# Reading a Helical Interface: A Minibinder Against YlqD

The target in these notes was YlqD, a bacterial protein, and the binder was a minibinder of 66 residues. Every structure and every outcome below was computed; nothing here has been tested at the bench.

Target sequence: MAEKQKKAQIILKRQVVTKAVVTPKFKEFLTYELQENIKFYQNKIAEITTQINALSPADPMVQKLLAEKKEAEQYIQAEPSQRAFIKDLDMNSEYSQGPVEGFVTVSTGDNLYEKLGGVEVLVKDGIIMKITTQQSQFDKVTQ

Starting binder sequence: SNVSEATKKRVISLGSALVDGKKVDLSVPELIALEFQVEVLNRFGNISDSELRSMVRAIERAKREN

Predicted structure:
């Protein structure tokens, strides 16, 4: 006979994959992130220029700083292509944002492998549209 | 689909050519953009994690050689 335990529970980590629906707002967000990256490189160039101006021209650090400045300038020069690619993304496609850690409570009587199975969360404009439980590797192999 | 078929083919063709050691006439900014594009294709599942790692490594090498 199955006996329900007195809430013998632990919390375990599991992988959660988030995906975003490509919408006009999502493209605006990607463009905003691109603009913030460009601002970062612009500020880095200003900081590097200040550092170079404070050093003797013969200082070995000047060559390293000039190389870092050139690299930052090349990232800025890539912006038009990155912006155009964001515009070309298909509406309503699903963009993976990579895995994050989630938590799950497991109790006596639970199927451990079902509980530890991955979870996928589909988000549209900040709203969770769907939560899907992934089949565990144990279940895939033992079918 | 997640990007046009023409765009997908172009990006994969360029990434694959670099993995095969072929010379591609791309500037460093164009290589930076290509790296972004292969990363996005991976996010949509159009290229595997293994293919992405190979392409990124080849792109980074090409950036150093320019």
């Amino acid at each position: 006979m199955a006996e329900k335990q007195k809430k013998a529970q632990i919390i375990l980590k599991r992988q959660v994959v988030t995906k975003a629906v490509v919408t006009p707002k999502f493209k605006e967000f990607l463009t905003y992130e691109l603009q913030e990256n460009i601002k970062f490189y612009q500020n880095k160039i200003a900081e590097i220029t200040t550092q170079i101006n404070a050093l003797s021209p013969a200082d070995p650090m000047v060559q390293k700083l000039l190389a870092e400045k050139k690299e930052a300038e090349q990232y800025i020069q890539a912006e038009p292509s990155q912006r155009a690619f964001i515009k070309d993304l298909d509406m309503n496609s699903e963009y993976s944002q990579g895995p994050v850690e989630g938590f799950v409570t497991v109790s006596t009587g639970d199927n451990l492998y079902e509980k530890l199975g991955g979870v996928e969360v589909l988000v549209k404009d900040g709203i969770i549209m769907k939560i899907t439980t992934q089949q565990s590797q144990f279940d895939k192999v033992t079918q | 689909s997640n990007v046009s078929e023409a765009t997908k083919k172009r990006v994969i063709s360029l990434g694959s050519a670099l993995v095969d050691g072929k010379k591609v006439d791309l500037s460093v900014p164009e290589l930076i953009a290509l790296e972004f594009q292969v990363e996005v294709l991976n996010r949509f599942g159009n290229i595997s994690d293994s293919e992405l790692r190979s392409m990124v490594r080849a792109i980074e090498r090409a950036k150093r050689e320019n």

The starting design met the target mainly through two helices. Helix 1 began beside the target's D90, where S1, N2 and V3 formed hydrogen bonds, and T7 further along touched F85. Helix 2 did most of the packing. Its early residues, V28, P29 and I32, lay on target helix residues Q74, Y75, Q77 and A78. F36, Q37 and V40 followed around F85, with F36 also reaching Q82 and I86. At the far end, R43 and F44 met a target strand: R43 packed on Y95 and paired backbone to backbone with S96, while F44 touched V22, L89, E94 and Y95.

In each round, one or two mutations were made to the best design so far. A mutation was kept only if the new design was predicted to bind better.

## Round 1: I to K at position 32

The complex between the target and the I to K variant at position 32 was predicted to bind far less tightly than the best design so far, so I32 stayed. In helix 2, I32 packed on the target's Q74, Y75 and A78. The model could not place K32 reliably, so its new contacts are unknown. A likely reason for the drop is that a charged side chain replaced a greasy one at a packed spot.

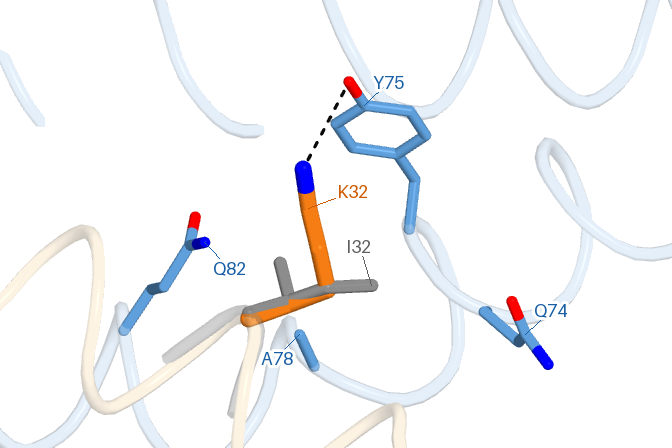
I to K at position 32, with the old side chain in gray, the new one in orange and target residues Q74, Y75, A78 and Q82 in blue. Only one of the repeated predictions is pictured each time, with dashes for its possible hydrogen bonds; the text counts only contacts that most of the models share.

## Round 2: F to W at position 44

The F to W variant at position 44 showed reduced predicted binding to the target, and F44 was retained. F44, near the end of helix 2, packed on the target's V22, L89, E94 and Y95. No trustworthy position emerged for W44. Tryptophan is also aromatic but larger, so crowding is a plausible explanation, though the model does not show it directly.

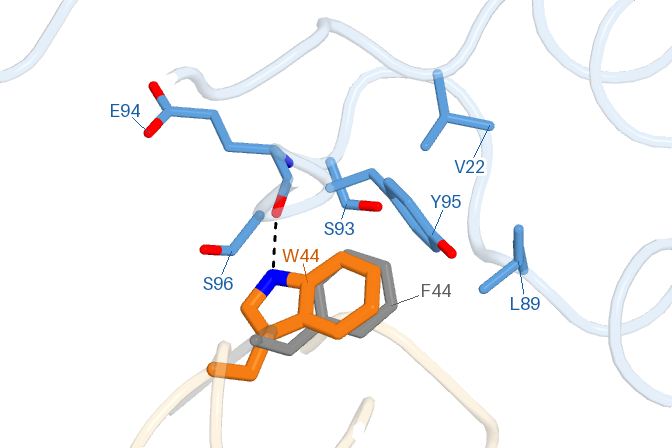
F to W at position 44, beside target residues V22, L89, S93, E94, Y95 and S96.

## Round 3: R to F at position 43

With R to F at position 43, the binder likely ranked far below the best design so far, and the mutation was dropped. R43 packed on the target's Y95, and its backbone paired with that of S96. The placement of F43 was too uncertain to read. Phenylalanine lacks arginine's charge and hydrogen-bonding ability, which may have mattered at this strand.

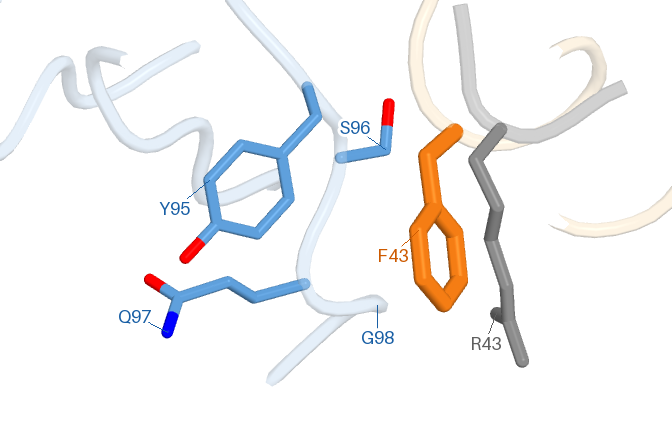
R to F at position 43, beside target residues Y95, S96, Q97 and G98.

## Round 4: I to E at position 32

Predicted affinity after I to E at position 32 stood below that of the best design so far, so isoleucine stayed again. This was the same helix 2 site as in round 1, resting on the target's Q74, Y75 and A78. E32 had no dependable placement. Lysine and glutamate carry opposite charges, yet both were predicted to weaken binding, which suggests that charge of either sign suits this spot poorly.

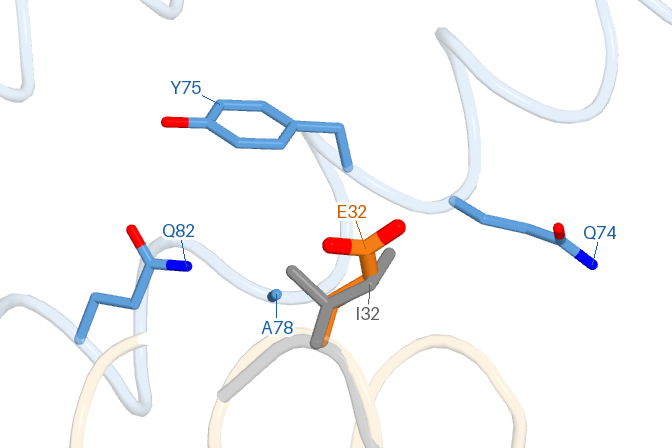
I to E at position 32, beside target residues Q74, Y75, A78 and Q82.

## Round 5: S to M at position 1 and P to D at position 29

Think of S to M at position 1 with P to D at position 29 as a downgrade to predicted binding; neither was carried forward. S1 had formed a hydrogen bond to the target's D90, and P29, early in helix 2, had packed on Q74, Q77 and A78. Neither new residue could be placed with confidence. Methionine's side chain cannot replace serine's hydrogen bonding, and aspartate brings charge to a packing site, but the pair was tested together and the blame cannot be divided.

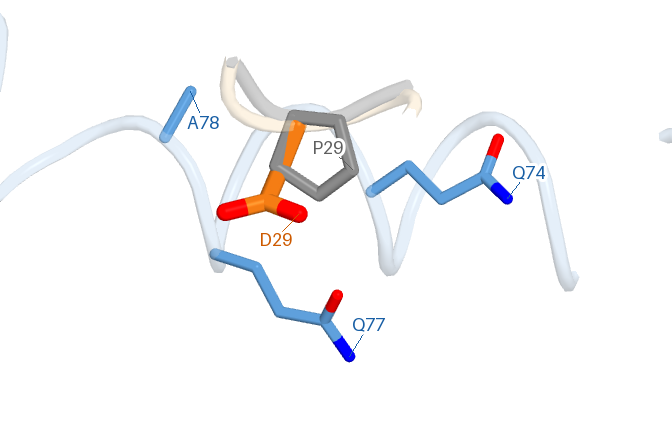
P to D at position 29, beside target residues Q74, Q77 and A78.

## Round 6: P to R at position 29

In this model, P to R at position 29 appeared to leave the binder worse at binding the target, and P29 remained. Here the mutation stood alone. R29 still packed on the target's Q77 and A78 but no longer on Q74, while R43 gained packing on S96. Arginine's long, charged side chain was perhaps a poorer fit than compact proline, and the gain at R43 did not make up for it.

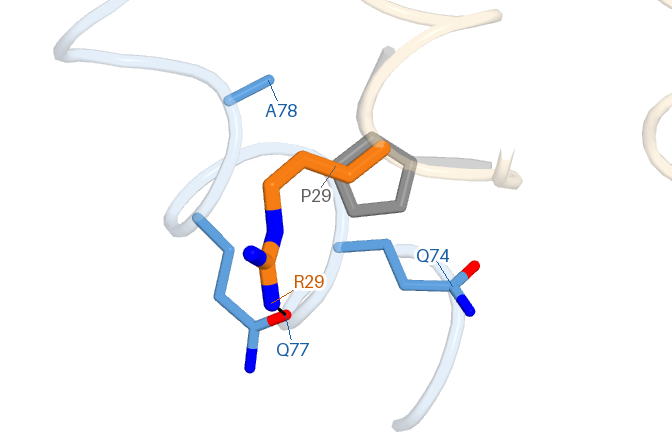
P to R at position 29, beside target residues Q74, Q77 and A78.

## Round 7: T to N at position 7

The complex between the target and the T to N variant at position 7 was predicted to bind more tightly than the best design so far, so N7 was carried forward. This residue sits in helix 1, facing the target's F85. Threonine packed on F85, and asparagine did the same. Both are polar and of similar size, and the listed contacts do not explain the gain.

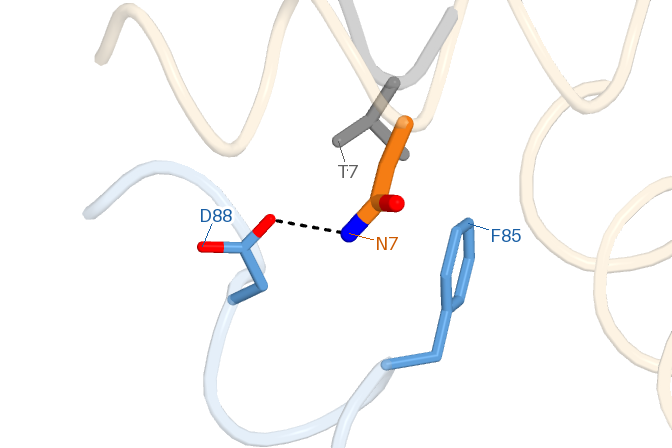
T to N at position 7, beside target residues F85 and D88.

## Round 8: L to Q at position 41

The L to Q variant at position 41 showed greatly reduced predicted binding to the target, and L41 stayed. This helix 2 leucine had no steady contact with the target beforehand, and Q41 could not be placed reliably, so contacts do not account for the loss. One possibility is that an oily side chain was needed here for the binder's own packing.

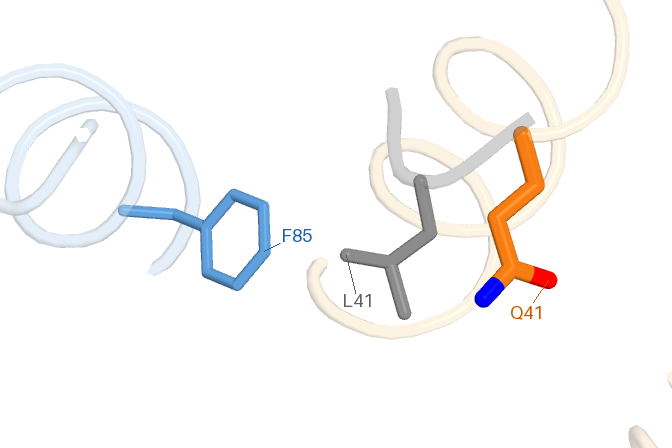
L to Q at position 41, laid onto the earlier design's pose, near target residue F85.

## Round 9: I to E at position 32

With I to E at position 32, now tried alongside N7, the binder likely ranked far below the best design so far. I32 was kept. It still packed on the target's Q74, Y75 and A78, and the model again gave no firm position for glutamate. The result agrees in direction with round 4, and the same inference holds: a charged group is a poor substitute for an oily one here.

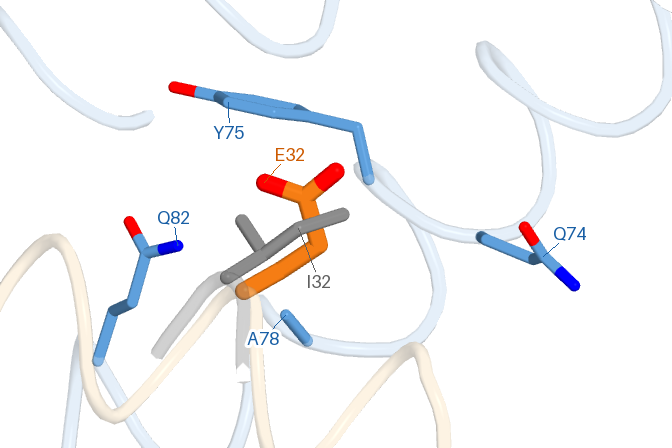
I to E at position 32, in the design carrying N7, beside target residues Q74, Y75, A78 and Q82.

## Round 10: P to A at position 29 and Q to R at position 37

Predicted affinity after P to A at position 29 with Q to R at position 37 stood far below that of the best design so far, and both were discarded. P29 had packed on the target's Q74, Q77 and A78, and Q37, midway along helix 2, on F85. Neither replacement had a clear placement. Alanine offers less surface than proline, and arginine adds a positive charge near F85; either change, or both, could be responsible.

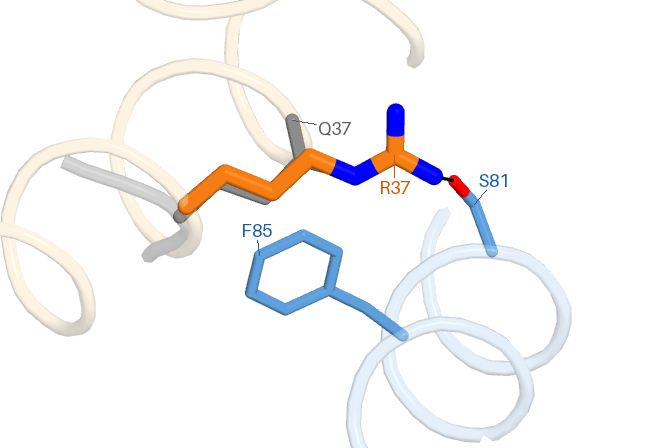
Q to R at position 37, beside target residues S81 and F85.

## Round 11: Q to E at position 37 and V to I at position 40

Think of Q to E at position 37 with V to I at position 40 as an upgrade to predicted binding; both were carried forward. E37 packed on the target's F85, as Q37 had. I40 kept valine's contacts with F85 and Y95. Isoleucine is slightly larger and just as oily, so it may have filled that aromatic surroundings better, but the two mutations arrived together and their shares are unknown.

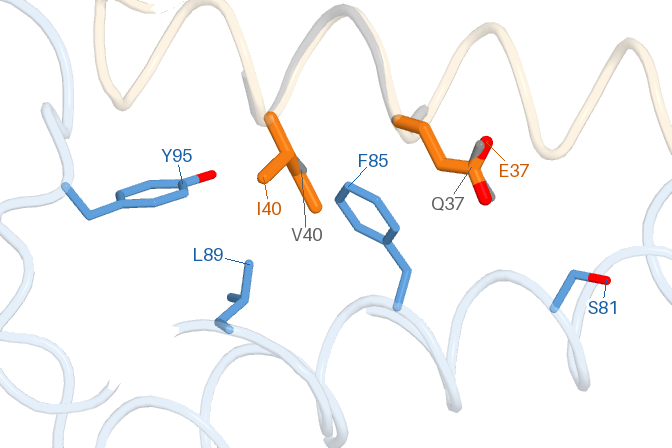
V to I at position 40 and Q to E at position 37, beside target residues S81, F85, L89 and Y95.

## Round 12: S to D at position 1 and P to G at position 29

In this model, S to D at position 1 with P to G at position 29 appeared to leave the binder far worse at binding the target, and neither was kept. Position 1 made only slight contact with the target's D90 before and after. At position 29, proline's packing on Q74, Q77 and A78 shrank to a light touch on Q74 and A78. Glycine has no side chain to pack, and D1 brought a second negative charge near D90; the pair cannot be separated.

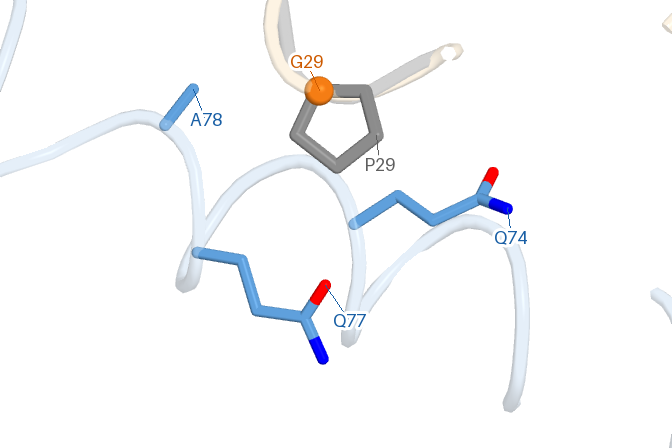
P to G at position 29, beside target residues Q74, Q77 and A78.

## Round 13: A to F at position 33

The complex between the target and the A to F variant at position 33 was predicted to bind far less tightly than the best design so far, so A33 stayed. This small helix 2 residue only grazed the target's A78, S81 and Q82. F33 had no reliable placement. A much larger side chain probably had too little room.

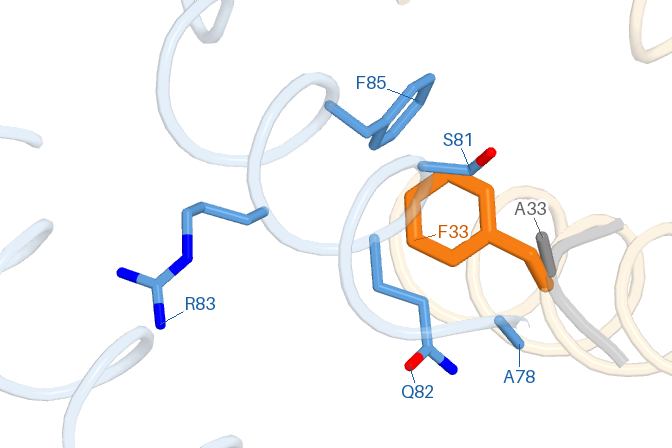
A to F at position 33, laid onto the earlier design's pose, beside target residues A78, S81, Q82, R83 and F85.

## Round 14: R to M at position 43

The R to M variant at position 43 showed greatly reduced predicted binding to the target, and R43 was retained. M43 kept both the packing on the target's Y95 and the backbone pairing with S96. Elsewhere, N2 lost its backbone hydrogen bond to D90, I40 its packing on Y95 and F44 its packing on S93. Losing arginine's charge and polarity may have contributed, since contact with Y95 alone was evidently not enough.

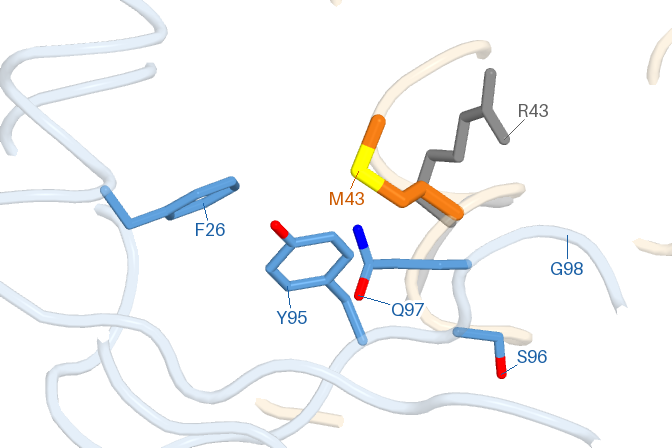
R to M at position 43, beside target residues F26, Y95, S96, Q97 and G98.

## Round 15: R to F at position 43

With R to F at position 43, retried alongside N7, E37 and I40, the binder likely ranked far below the best design so far. Arginine stayed. It had packed on the target's Y95 and paired through its backbone with S96, whereas F43 could not be placed confidently. As with methionine, the replacement was uncharged and could not form side-chain hydrogen bonds.

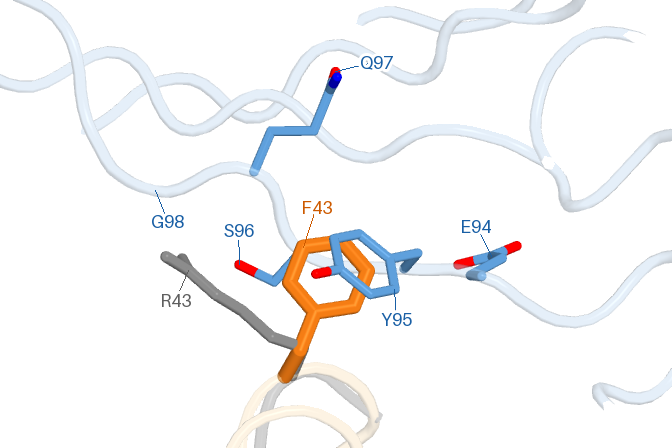
R to F at position 43, laid onto the earlier design's pose, beside target residues E94, Y95, S96, Q97 and G98.

## Round 16: F to L at position 44

Predicted affinity after F to L at position 44 stood far above that of the best design so far, and L44 was carried forward. F44 had touched the target's V22, L89, S93, E94 and Y95; L44 packed on Y95 alone. Meanwhile, in helix 1, V3 gained packing on D88 and S4 a hydrogen bond to D90, though N2 lost its backbone hydrogen bond there and E5 came close to D90 with like charge. The smaller side chain may have let the binder settle better overall, despite fewer local contacts.

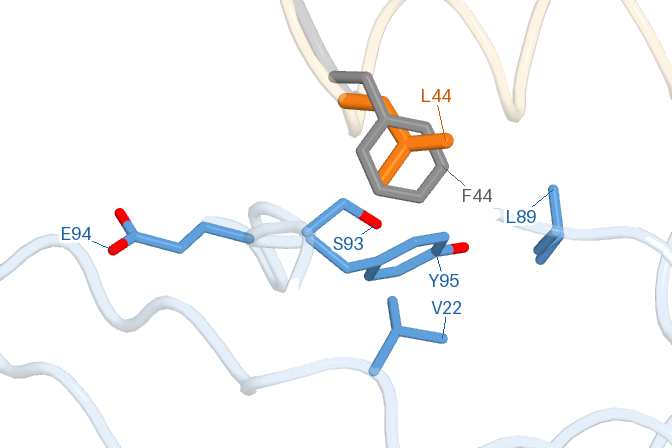
F to L at position 44, beside target residues V22, L89, S93, E94 and Y95.

## Round 17: F to I at position 36 and L to Y at position 44

Think of F to I at position 36 with L to Y at position 44 as a large downgrade to predicted binding; both were rejected. F36 had packed on the target's Q82 and I86, and L44 on Y95. Neither I36 nor Y44 had a dependable placement. Isoleucine loses the aromatic ring, while tyrosine restores bulk and adds a polar group, but the test cannot say which mattered more.

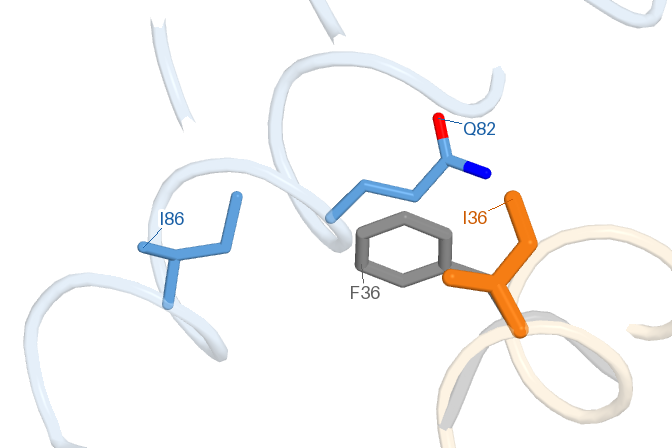
F to I at position 36, laid onto the earlier design's pose, beside target residues Q82 and I86.

## The best design and what this target wants

The best design overall was the one from round 16, carrying N7, E37, I40 and L44. It was predicted to bind far better than the starting design.

Best binder sequence: SNVSEANKKRVISLGSALVDGKKVDLSVPELIALEFEVEILNRLGNISDSELRSMVRAIERAKREN

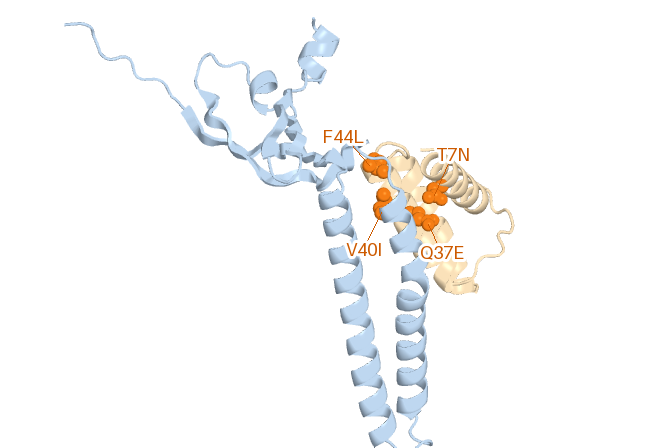
The whole final complex, with the target in pale blue, the binder in pale orange and the side chains that differ from the start as orange spheres.

The predictions favor a helix 2 that is mostly oily where it meets the target. Position 32 needs an uncharged, oily side chain against Q74, Y75 and A78; both charges tried there were predicted to hurt. Proline is favored at position 29: arginine alone did worse, while aspartate, alanine and glycine failed only in company. Position 33 should stay small. F36 packs on Q82 and I86, though its one replacement was tested in a pair. I40 packs on F85, L89 and Y95, and it arrived together with E37, so credit for either remains open. Leucine at position 41 is worth keeping, and in the final model it packs on F85.

At the strand, the predictions favor arginine at position 43, where it packs on Y95 and its side chain hydrogen-bonds to the backbone of S96. Beside it, position 44 favors leucine over phenylalanine, and tryptophan did worse still.

Helix 1 works around D90. There K8 forms a salt bridge, S4 a hydrogen bond and S1 a backbone hydrogen bond, so positive or hydrogen-bonding groups look suitable. Added negative charge is best avoided; E5 already sits close to D90, though no replacement was tried. N7, against F85, is favored over threonine for reasons the contacts leave unclear.